# Designing an antibody against photosystem reaction center subunit H

How can an antibody grip a surface where acidic, basic and oily side chains crowd together? Covering a hydrophobic patch is favorable, but burying a neighboring charge without a partner is costly. This mostly loop-built site on photosystem reaction center subunit H from Bradyrhizobium poses that problem.

Target: MPTVMVRATTILGEFEQVQAELIGKAVILSDGKAGTVETVWLDELHGLRISIRGHDGRWPISTIKLVQTR

Starting antibody Fv: VH: EVQLQQSGPDLVKPGASVKISCKTSGYTFTDQDVHWVKQSHGKSLEWIGGIMKFYNKISYNQKFKDKATMTVDKSSSTGYMELRSLTSEDSAVYYCTRLNYDPDGGISFDYWGQGTLVTVSS VL: DIQMTQTTSSLSASLGDRVTITCSASQGIGYDLNWYQQKPDGTVKLLIYYASNLQSGVPSRFSGSGSGTDYSLTISNLEPEDIATYYCQQTEDLPLTFGGGTKLEIK

Folding the sequences together gives this model.
């Protein structure tokens, strides 16, 4: 059984990896609005959400799509 | 059918406590299902607290953390809110309501109890 | 805390009218905005969630719109049973907060 410190480090590493993969990426929201991911949030009410540069508010990660590269 | 049935109205004296019940039916009860809302003088609605989906801990509106205590009895699918050290400012209608997470990203209070009038006599 | 403002506290309209009730947030809340109806007897129902989604069992004459900070609830063909007070609510951040309400009366 891993120690609590090992488990905590793993959780933080996974969160950092998600931030690295999303921050700076172009996304499309479920309403068709496009933008660039600015921050990745984890909160008690919504779980994992993102913010978009130039817009106030945060959106659930389940409602975004990454823009395809050709 | 989802129903939230609250205990009846209370007339109480200043300094006393009151415990309001909210019995749920028509769905599978979880701790996060019951939240509480205060409505003073029939106009303002204020969220008091409830359990959030992503934590195993009751979140209180800071305004009410020293006033309200929420508990749950899973075996009877009933939530409770106790209000302590009552003053005239606590006279209000208190609602229980169900917090719902929609698969497409929305969070809402989708079903409400009928409300419980608490009147603190002066 | 996020403040929700309904600048119109009371509104009168005729049967059959299109009625629009507005709500603004003190900061951006995306689509995390709900509308509730409270009847004179105190009964509360969810009408609209996530800014524009119609709750099951709610008549299609109700619709919601808006994003960011400015939101509207529209009733396209006012009926007698629509006499109520309407509240917006944000779910972007804790504490959850409601607007002050707009009381709708039929003239």
């Amino acid at each position: 059984m891993p120690t609590v410190m090992v488990r905590a480090t793993t959780i933080l590493g996974e969160f950092e990896q998600v931030q690295a993969e999303l921050i700076g990426k172009a996304v499309i929201l479920s309403d068709g609005k496009a933008g660039t991911v600015e921050t990745v949030w984890l909160d008690e009410l919504h779980g994992l959400r993102i913010s978009i540069r130039g817009h106030d508010g945060r959106w659930p990660i389940s409602t975004i799509k990454l823009v395809q590269t050709r | 059918e989802v129903q939230l049935q609250q205990s009846g109205p209370d007339l109480v004296k200043p300094g006393a406590s009151v415990k309001i019940s909210c019995k749920t039916s028509g769905y599978t009860f979880t701790d996060q299902d019951v939240h509480w809302v205060k409505q003073s003088h029939g106009k303002s609605l204020e969220w008091i607290g409830g359990i959030m989906k992503f934590y195993n801990k009751i979140s209180y509106n800071q305004k009410f953390k020293d006033k309200a205590t929420m508990t749950v009895d899973k075996s009877s699918s009933t939530g409770y809110m106790e209000l302590r050290s009552l003053t005239s400012e606590d006279s209000a209608v208190y609602y229980c309501t169900r917090l719902n997470y929609d698969p497409d990203g929305g969070i809402s209070f989708d079903y409400w109890g009928q409300g419980t009038l608490v009147t603190v006599s002066s | 805390d996020i403040q929700m403002t309904q600048t119109t506290s009371s509104l009168s309209a005729s049967l059959g009218d299109r009625v629009t009730i507005t709500c603004s947030a003190s900061q951006g809340i995306g689509y995390d905005l709900n509308w509730y109806q409270q009847k004179p007897d105190g009964t509360v129902k969810l009408l609209i969630y996530y800014a524009s989604n119609l709750q099951s069992g709610v008549p299609s004459r109700f619709s919601g719109s808006g994003s960011g900070t400015d939101y509207s609830l529209t009733i396209s063909n006012l009926e007698p049973e629509d006499i109520a007070t309407y509240y917006c609510q944000q779910t972007e951040d804790l504490p959850l907060t409601f607007g002050g309400g707009t009381k709708l009366e039929i003239k």

All structures and outcomes here come from computation, not experiment. Numbering runs sequentially along each chain, without an antibody numbering scheme. Each design is compared with its parent, the best design so far.

## Design 1

Heavy-chain Lys53 grazes target Glu44, while light-chain Leu94 packs against target Glu44 and Leu45. Would Lys53Ile + Leu94Thr help or hurt?

It is predicted to hurt badly, leaving no reliable pose. Losing either a positive charge near an acid or a hydrophobic contact could be responsible.

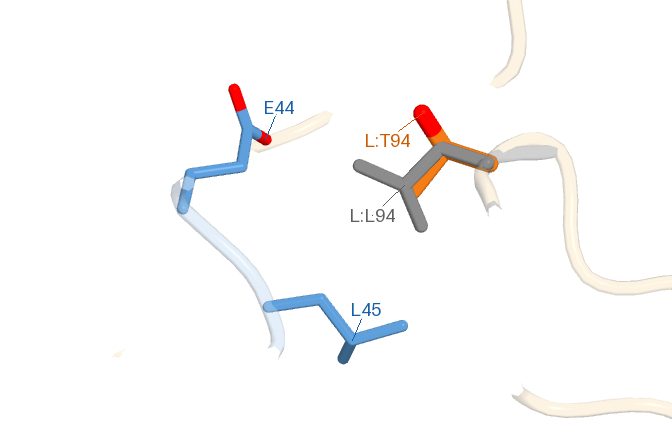
Light-chain Leu94Thr on the parent's pose by target Glu44 and Leu45, with the old side chain gray, the new orange and the target blue. Dashes in these pictures mark polar contacts in a single prediction; some don't hold up in repeat predictions, and the text doesn't count them.

## Design 2

Heavy-chain Tyr55 rests on target Glu44. Is Tyr55Phe likely to gain or lose affinity?

Neither: predicted affinity holds, and the parent stays. Phe55 touches target Leu42, Asp43 and Glu44, and heavy-chain Lys57 gains a salt bridge to that glutamate. The hydroxyl appears dispensable.

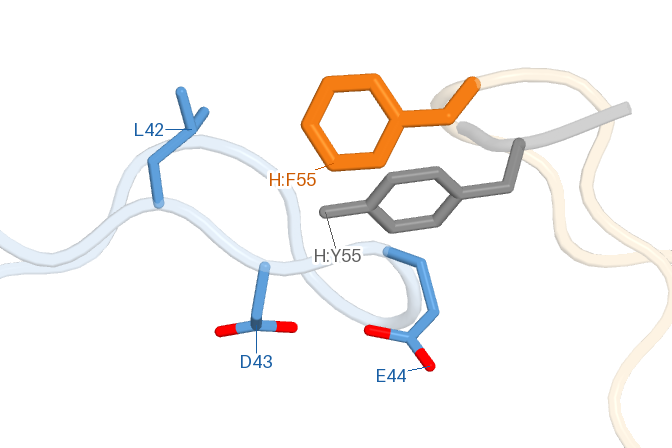
Heavy-chain Tyr55Phe with target Leu42, Asp43 and Glu44.

## Design 3

Heavy-chain Tyr55 meets target Glu44, heavy-chain Tyr101 hydrogen-bonds to target Leu45's backbone, and heavy-chain Ile107 covers target Leu45 and His46. Light-chain Thr91 bonds to that histidine through its backbone. What verdict describes Tyr55Arg + Tyr101His + Ile107Ser + Thr91Met?

Decline, the prediction says. No dependable pose emerges. Three packing residues become more polar, which may weaken the hydrophobic grip, but no single mutation can be blamed.

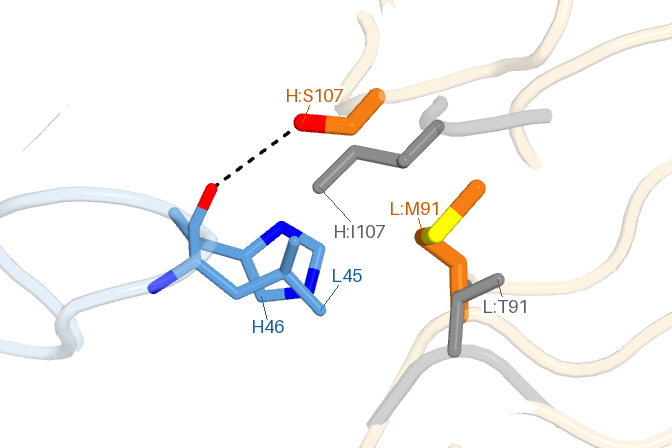
Light-chain Thr91Met and heavy-chain Ile107Ser near target Leu45 and His46.

## Design 4

Heavy-chain Lys53 skims target Glu44, and heavy-chain Tyr101 both packs against and bonds to target Leu45. What if Lys53Ser + Tyr101Leu were introduced?

Binding would probably weaken sharply, and the pose is uncertain. Leucine cannot make the tyrosine's hydrogen bond, though losing Lys53 is also a suspect.

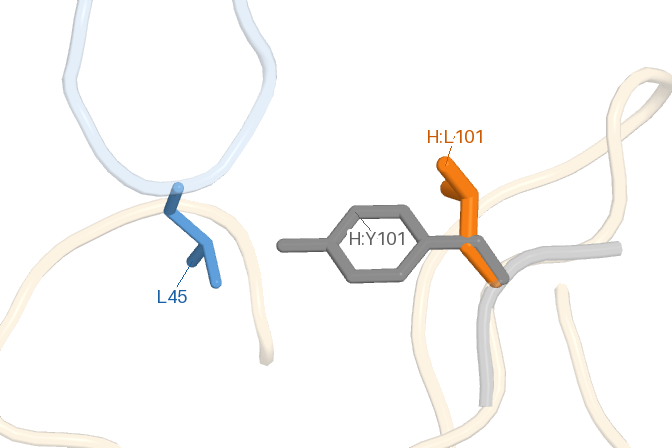
Heavy-chain Tyr101Leu on the parent's pose beside target Leu45.

## Design 5

Heavy-chain Ile107 lies against target Leu45 and His46. Is Ile107Phe worth synthesizing for tighter binding?

No, it is predicted to bind worse, without a trustworthy pose. Both residues are hydrophobic, so shape likely matters: a flat ring may not fit where a branched chain does.

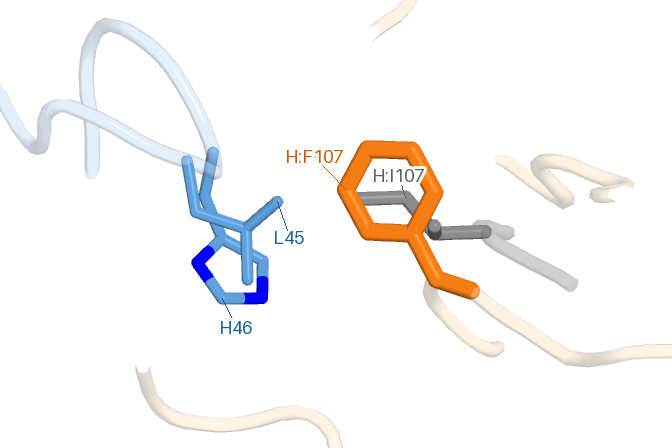
Heavy-chain Ile107Phe near target Leu45 and His46.

## Design 6

Light-chain Glu92 forms salt bridges with target Arg49 and Arg58, and backbone hydrogen bonds with target His46 and Arg49. Does Glu92Trp make a weaker binder?

It is predicted to be stronger, in fact, and becomes the parent. Trp92 keeps the backbone bonds and spreads over target Trp59, Pro60 and Thr63. Burying this patch apparently outweighs the lost salt bridges. Light-chain Asp93 now pairs with target Arg49, but also sits near the like charge of target Asp43.

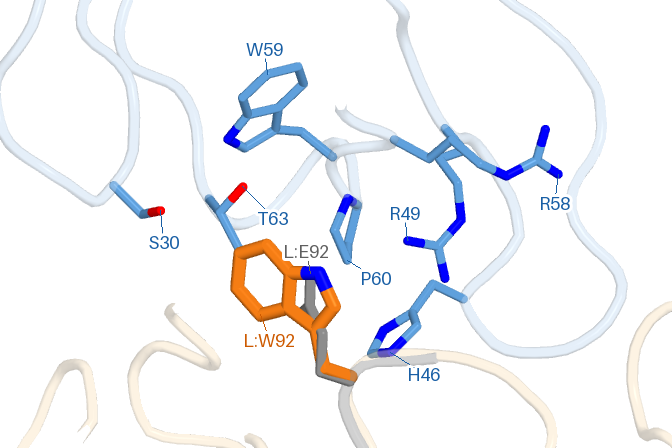
Light-chain Glu92Trp, with the old binder on the new pose, among target His46, Arg49, Arg58, Trp59, Pro60 and Thr63.

## Design 7

Heavy-chain Lys53 brushes target Glu44, and heavy-chain Tyr55 leans on it. Would Lys53Asn + Tyr55Leu help or hurt?

It is expected to hurt greatly, and no convincing pose forms. Losing the ring could matter. Lys53 is also again replaced in a failing design, a pattern its slight contact does not explain.

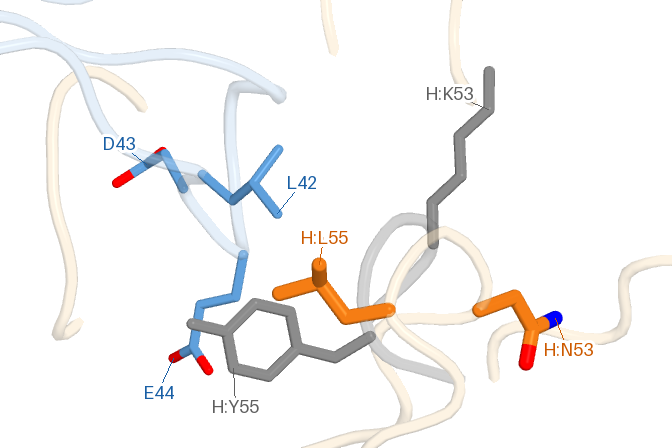
Heavy-chain Lys53Asn + Tyr55Leu on the parent's pose by target Leu42, Asp43 and Glu44.

## Design 8

Light-chain Asp32 hardly reaches target His46, while light-chain Trp92 covers target Trp59, Pro60 and Thr63. Should Asp32Phe + Trp92Phe gain or lose affinity?

A gain is predicted, and both mutations carry forward. Phe32 packs against target His46 and Thr63, while Phe92 retains its backbone bonds and target Trp59 and Pro60. Light-chain Tyr31 also meets target Ser30. Two rings may cover this surface better than one.

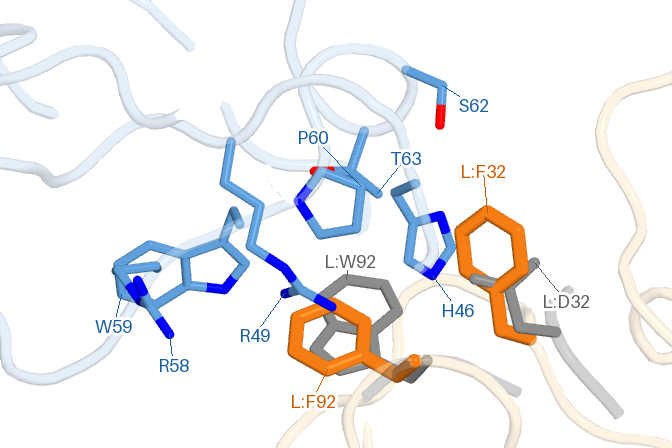
Light-chain Asp32Phe + Trp92Phe with target His46, Trp59, Pro60 and Thr63.

## Design 9

Heavy-chain Tyr55 contacts target Glu44, and light-chain Asp93 pairs with target Arg49 close to target Asp43. What word sums up Tyr55Phe + Asp93Asn?

Improvement, as modelled, making this the parent. Asn93 hydrogen-bonds to target Arg49, plausibly relieving the repulsion between acids. Phe55 reaches target Leu42 and Asp43 too, while target Glu44 gains a salt bridge from heavy-chain Lys57 and a backbone bond from heavy-chain Phe54. Tyr55Phe was neutral earlier, which points toward Asn93, although that mutation is untested alone.

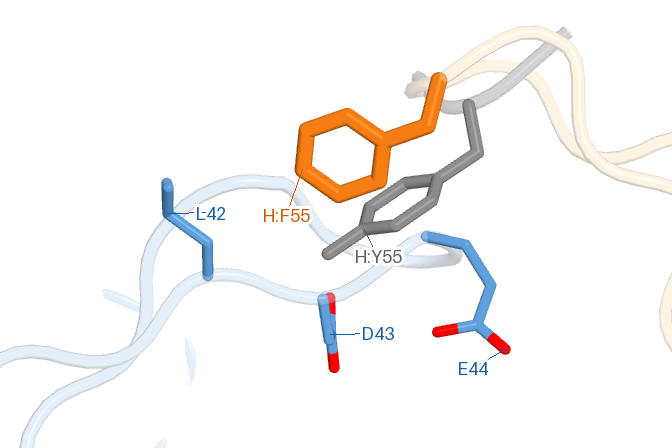
Heavy-chain Tyr55Phe against target Leu42, Asp43 and Glu44.

## Design 10

Heavy-chain Phe54 lies along the target loop from Glu44 to Gly47. What would happen with Phe54Tyr?

Predicted binding falls steeply. The pose shifts, and Tyr54 meets target Lys65 instead. The hydroxyl may be hard to accommodate among this parent's particular side chains.

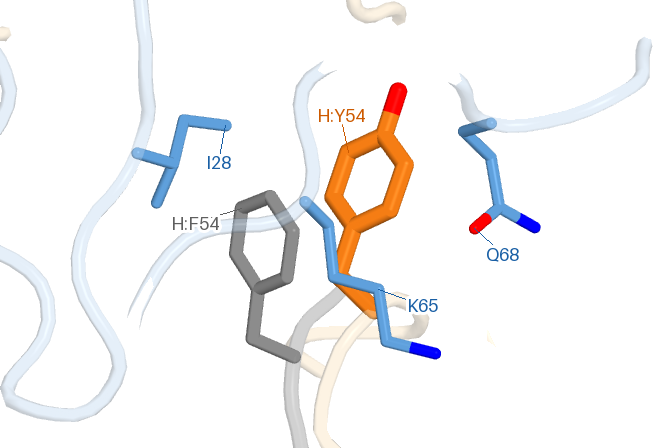
Heavy-chain Phe54Tyr, with the old binder on the new pose, near target Ile28, Lys65 and Gln68.

## Design 11

Heavy-chain Phe54 covers that same loop, and light-chain Gly30 just reaches target Ser30 and Thr63. Is Phe54Arg + Gly30Arg worth making?

No, it is expected to bind far worse. Arg30 touches target Trp59, and Arg54 bonds to target Leu45's backbone while heavy-chain Tyr101 stops doing so. These contacts probably cannot replace the ring's broad packing.

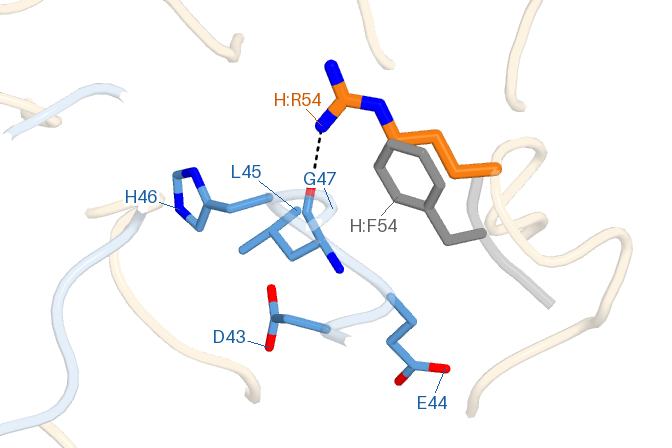
Heavy-chain Phe54Arg by the target loop from Asp43 to Gly47.

## Design 12

Light-chain Asn93 bonds to target Arg49, and light-chain Leu94 rests against target Glu44 and Leu45. Might Asn93Thr + Leu94His weaken binding?

Yes, greatly, by prediction, and no clear pose remains. As in design 1, a polar residue replaces Leu94, suggesting a need for hydrophobicity, though neither design isolates it.

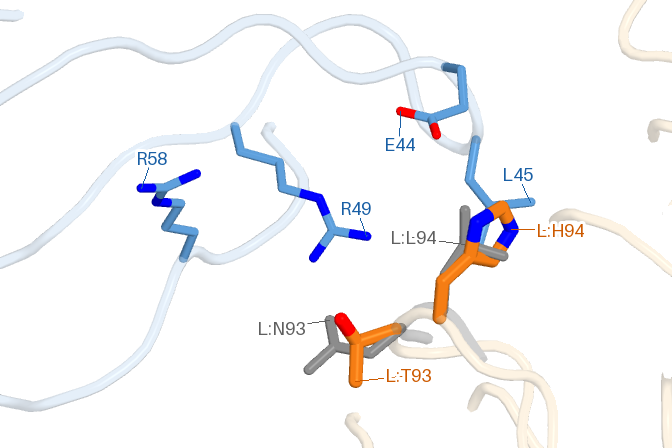
Light-chain Asn93Thr + Leu94His on the parent's pose by target Glu44, Leu45, Arg49 and Arg58.

## Design 13

Heavy-chain Met52 touches target Glu44 and Leu45, and heavy-chain Ile107 touches target Leu45 and His46. Would Met52Arg + Ile107His help or hurt?

It hurts considerably in the model. Arg52 keeps both contacts but forms no salt bridge. His107 bonds to target Leu45's backbone and loses target His46, while heavy-chain Phe54 and Tyr101 lose their hydrogen bonds. Polar replacements may be poor cover for the target's leucine.

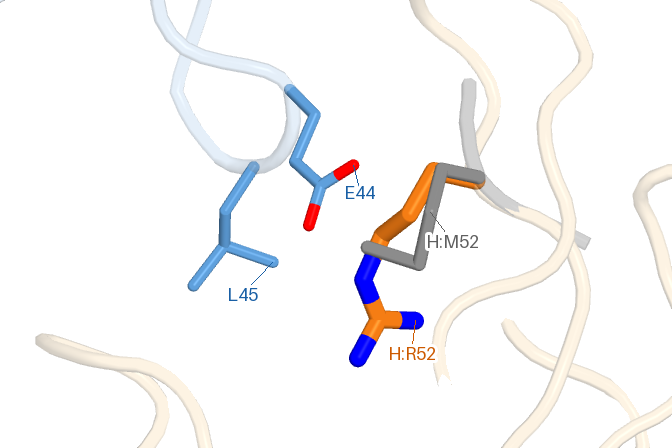
Heavy-chain Met52Arg beside target Glu44 and Leu45.

## Design 14

Heavy-chain Met52 spans target Glu44 and Leu45. Is Met52Leu likely to gain or lose affinity?

Predicted affinity barely moves, so the parent stays. Leu52 touches only target Glu44, which loses its bonds to heavy-chain Lys57 and Ser59. Those bonds may contribute little.

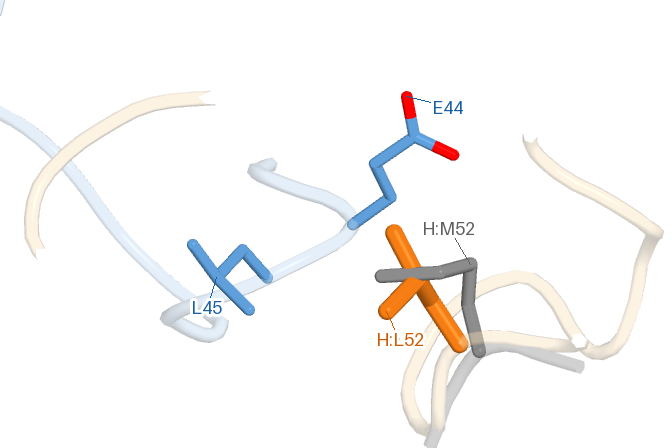
Heavy-chain Met52Leu beside target Glu44 and Leu45.

## Design 15

Heavy-chain Met52 and Phe54 pack against the target's Glu44 loop, heavy-chain Tyr101 bonds to target Leu45's backbone, and light-chain Gly30 skirts target Ser30 and Thr63. What follows from Met52Leu + Phe54Tyr + Tyr101Thr + Gly30Ser?

Improvement is predicted, and all four carry forward. Leu52 meets target Glu44 and Leu45, and Tyr54 covers target Glu44 through Gly47. Thr101 makes no lasting contact, light-chain Ser30 only glances off the target, and light-chain Phe32 gains target Pro60. Smaller neighbors may make room for the hydroxyl that failed in design 10, but the contacts do not settle the cause.

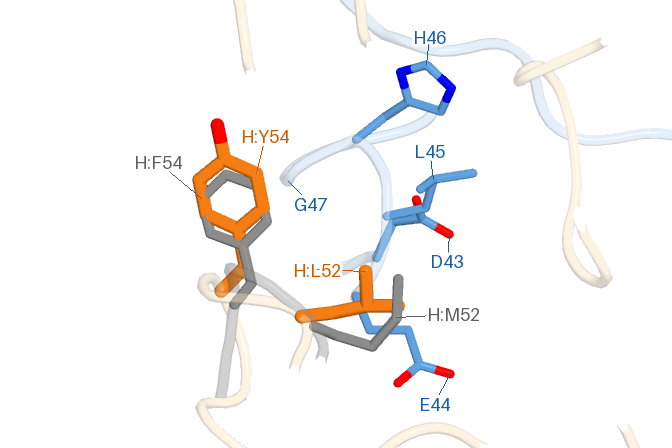
Heavy-chain Met52Leu + Phe54Tyr along target Asp43 to Gly47.

## Design 16

Heavy-chain Ile107 still covers target Leu45 and His46, and light-chain Thr91 bonds to that histidine through its backbone. What would Ile107Tyr + Thr91Glu do?

Binding would probably weaken severely. Tyr107 keeps the packing and bonds to target Leu45's backbone. Glu91 adds a bond to target His46, but light-chain Phe92 loses its own. A bulky ring or a buried charge may cost more than the new bonds repay.

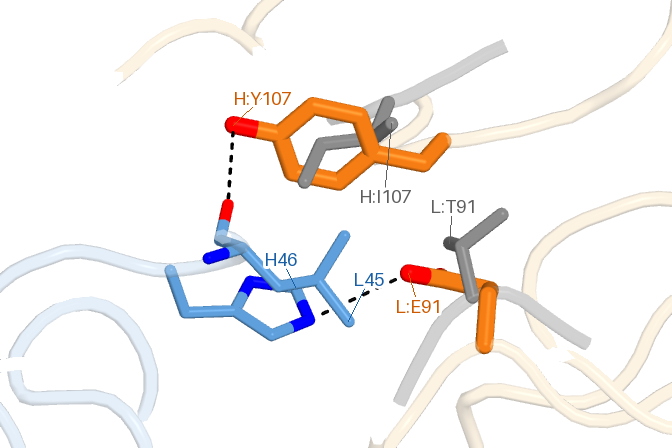
Light-chain Thr91Glu and heavy-chain Ile107Tyr with target Leu45 and His46.

## What the target wants

Design 15 is the best overall, with a confidently modelled interface and far better predicted binding than the start. It carries heavy-chain Met52Leu + Phe54Tyr + Tyr55Phe + Tyr101Thr and light-chain Gly30Ser + Asp32Phe + Glu92Phe + Asp93Asn.

Final sequence: VH: EVQLQQSGPDLVKPGASVKISCKTSGYTFTDQDVHWVKQSHGKSLEWIGGILKYFNKISYNQKFKDKATMTVDKSSSTGYMELRSLTSEDSAVYYCTRLNTDPDGGISFDYWGQGTLVTVSS VL: DIQMTQTTSSLSASLGDRVTITCSASQGISYFLNWYQQKPDGTVKLLIYYASNLQSGVPSRFSGSGSGTDYSLTISNLEPEDIATYYCQQTFNLPLTFGGGTKLEIK

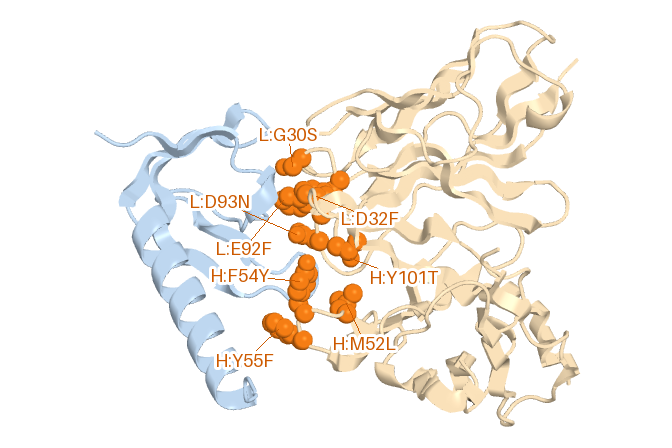
The final complex, with the target pale blue, the binder pale orange and mutated side chains as orange spheres.

The predictions favor aliphatic side chains around target Leu45: heavy-chain Leu52 or Met52, heavy-chain Ile107, and light-chain Leu94 and Leu96. They favor rings at heavy-chain 54 and 55 along target Leu42 to Gly47, and at light-chain 32 and 92 over target His46, Trp59, Pro60 and Thr63. Backbone bonds from light-chain 91 and 92 hold target His46, and neutral light-chain Asn93 suits target Arg49.

They disfavor replacing heavy-chain Ile107, and every design that introduces arginine or glutamate fares worse. Heavy-chain Lys53 and light-chain Thr91 and Leu94 look safest left alone, though none is tested singly. Heavy-chain Tyr54 is favored only with its accompanying mutations. Overall, the predictions reward well-fitted hydrophobic packing more than added charge.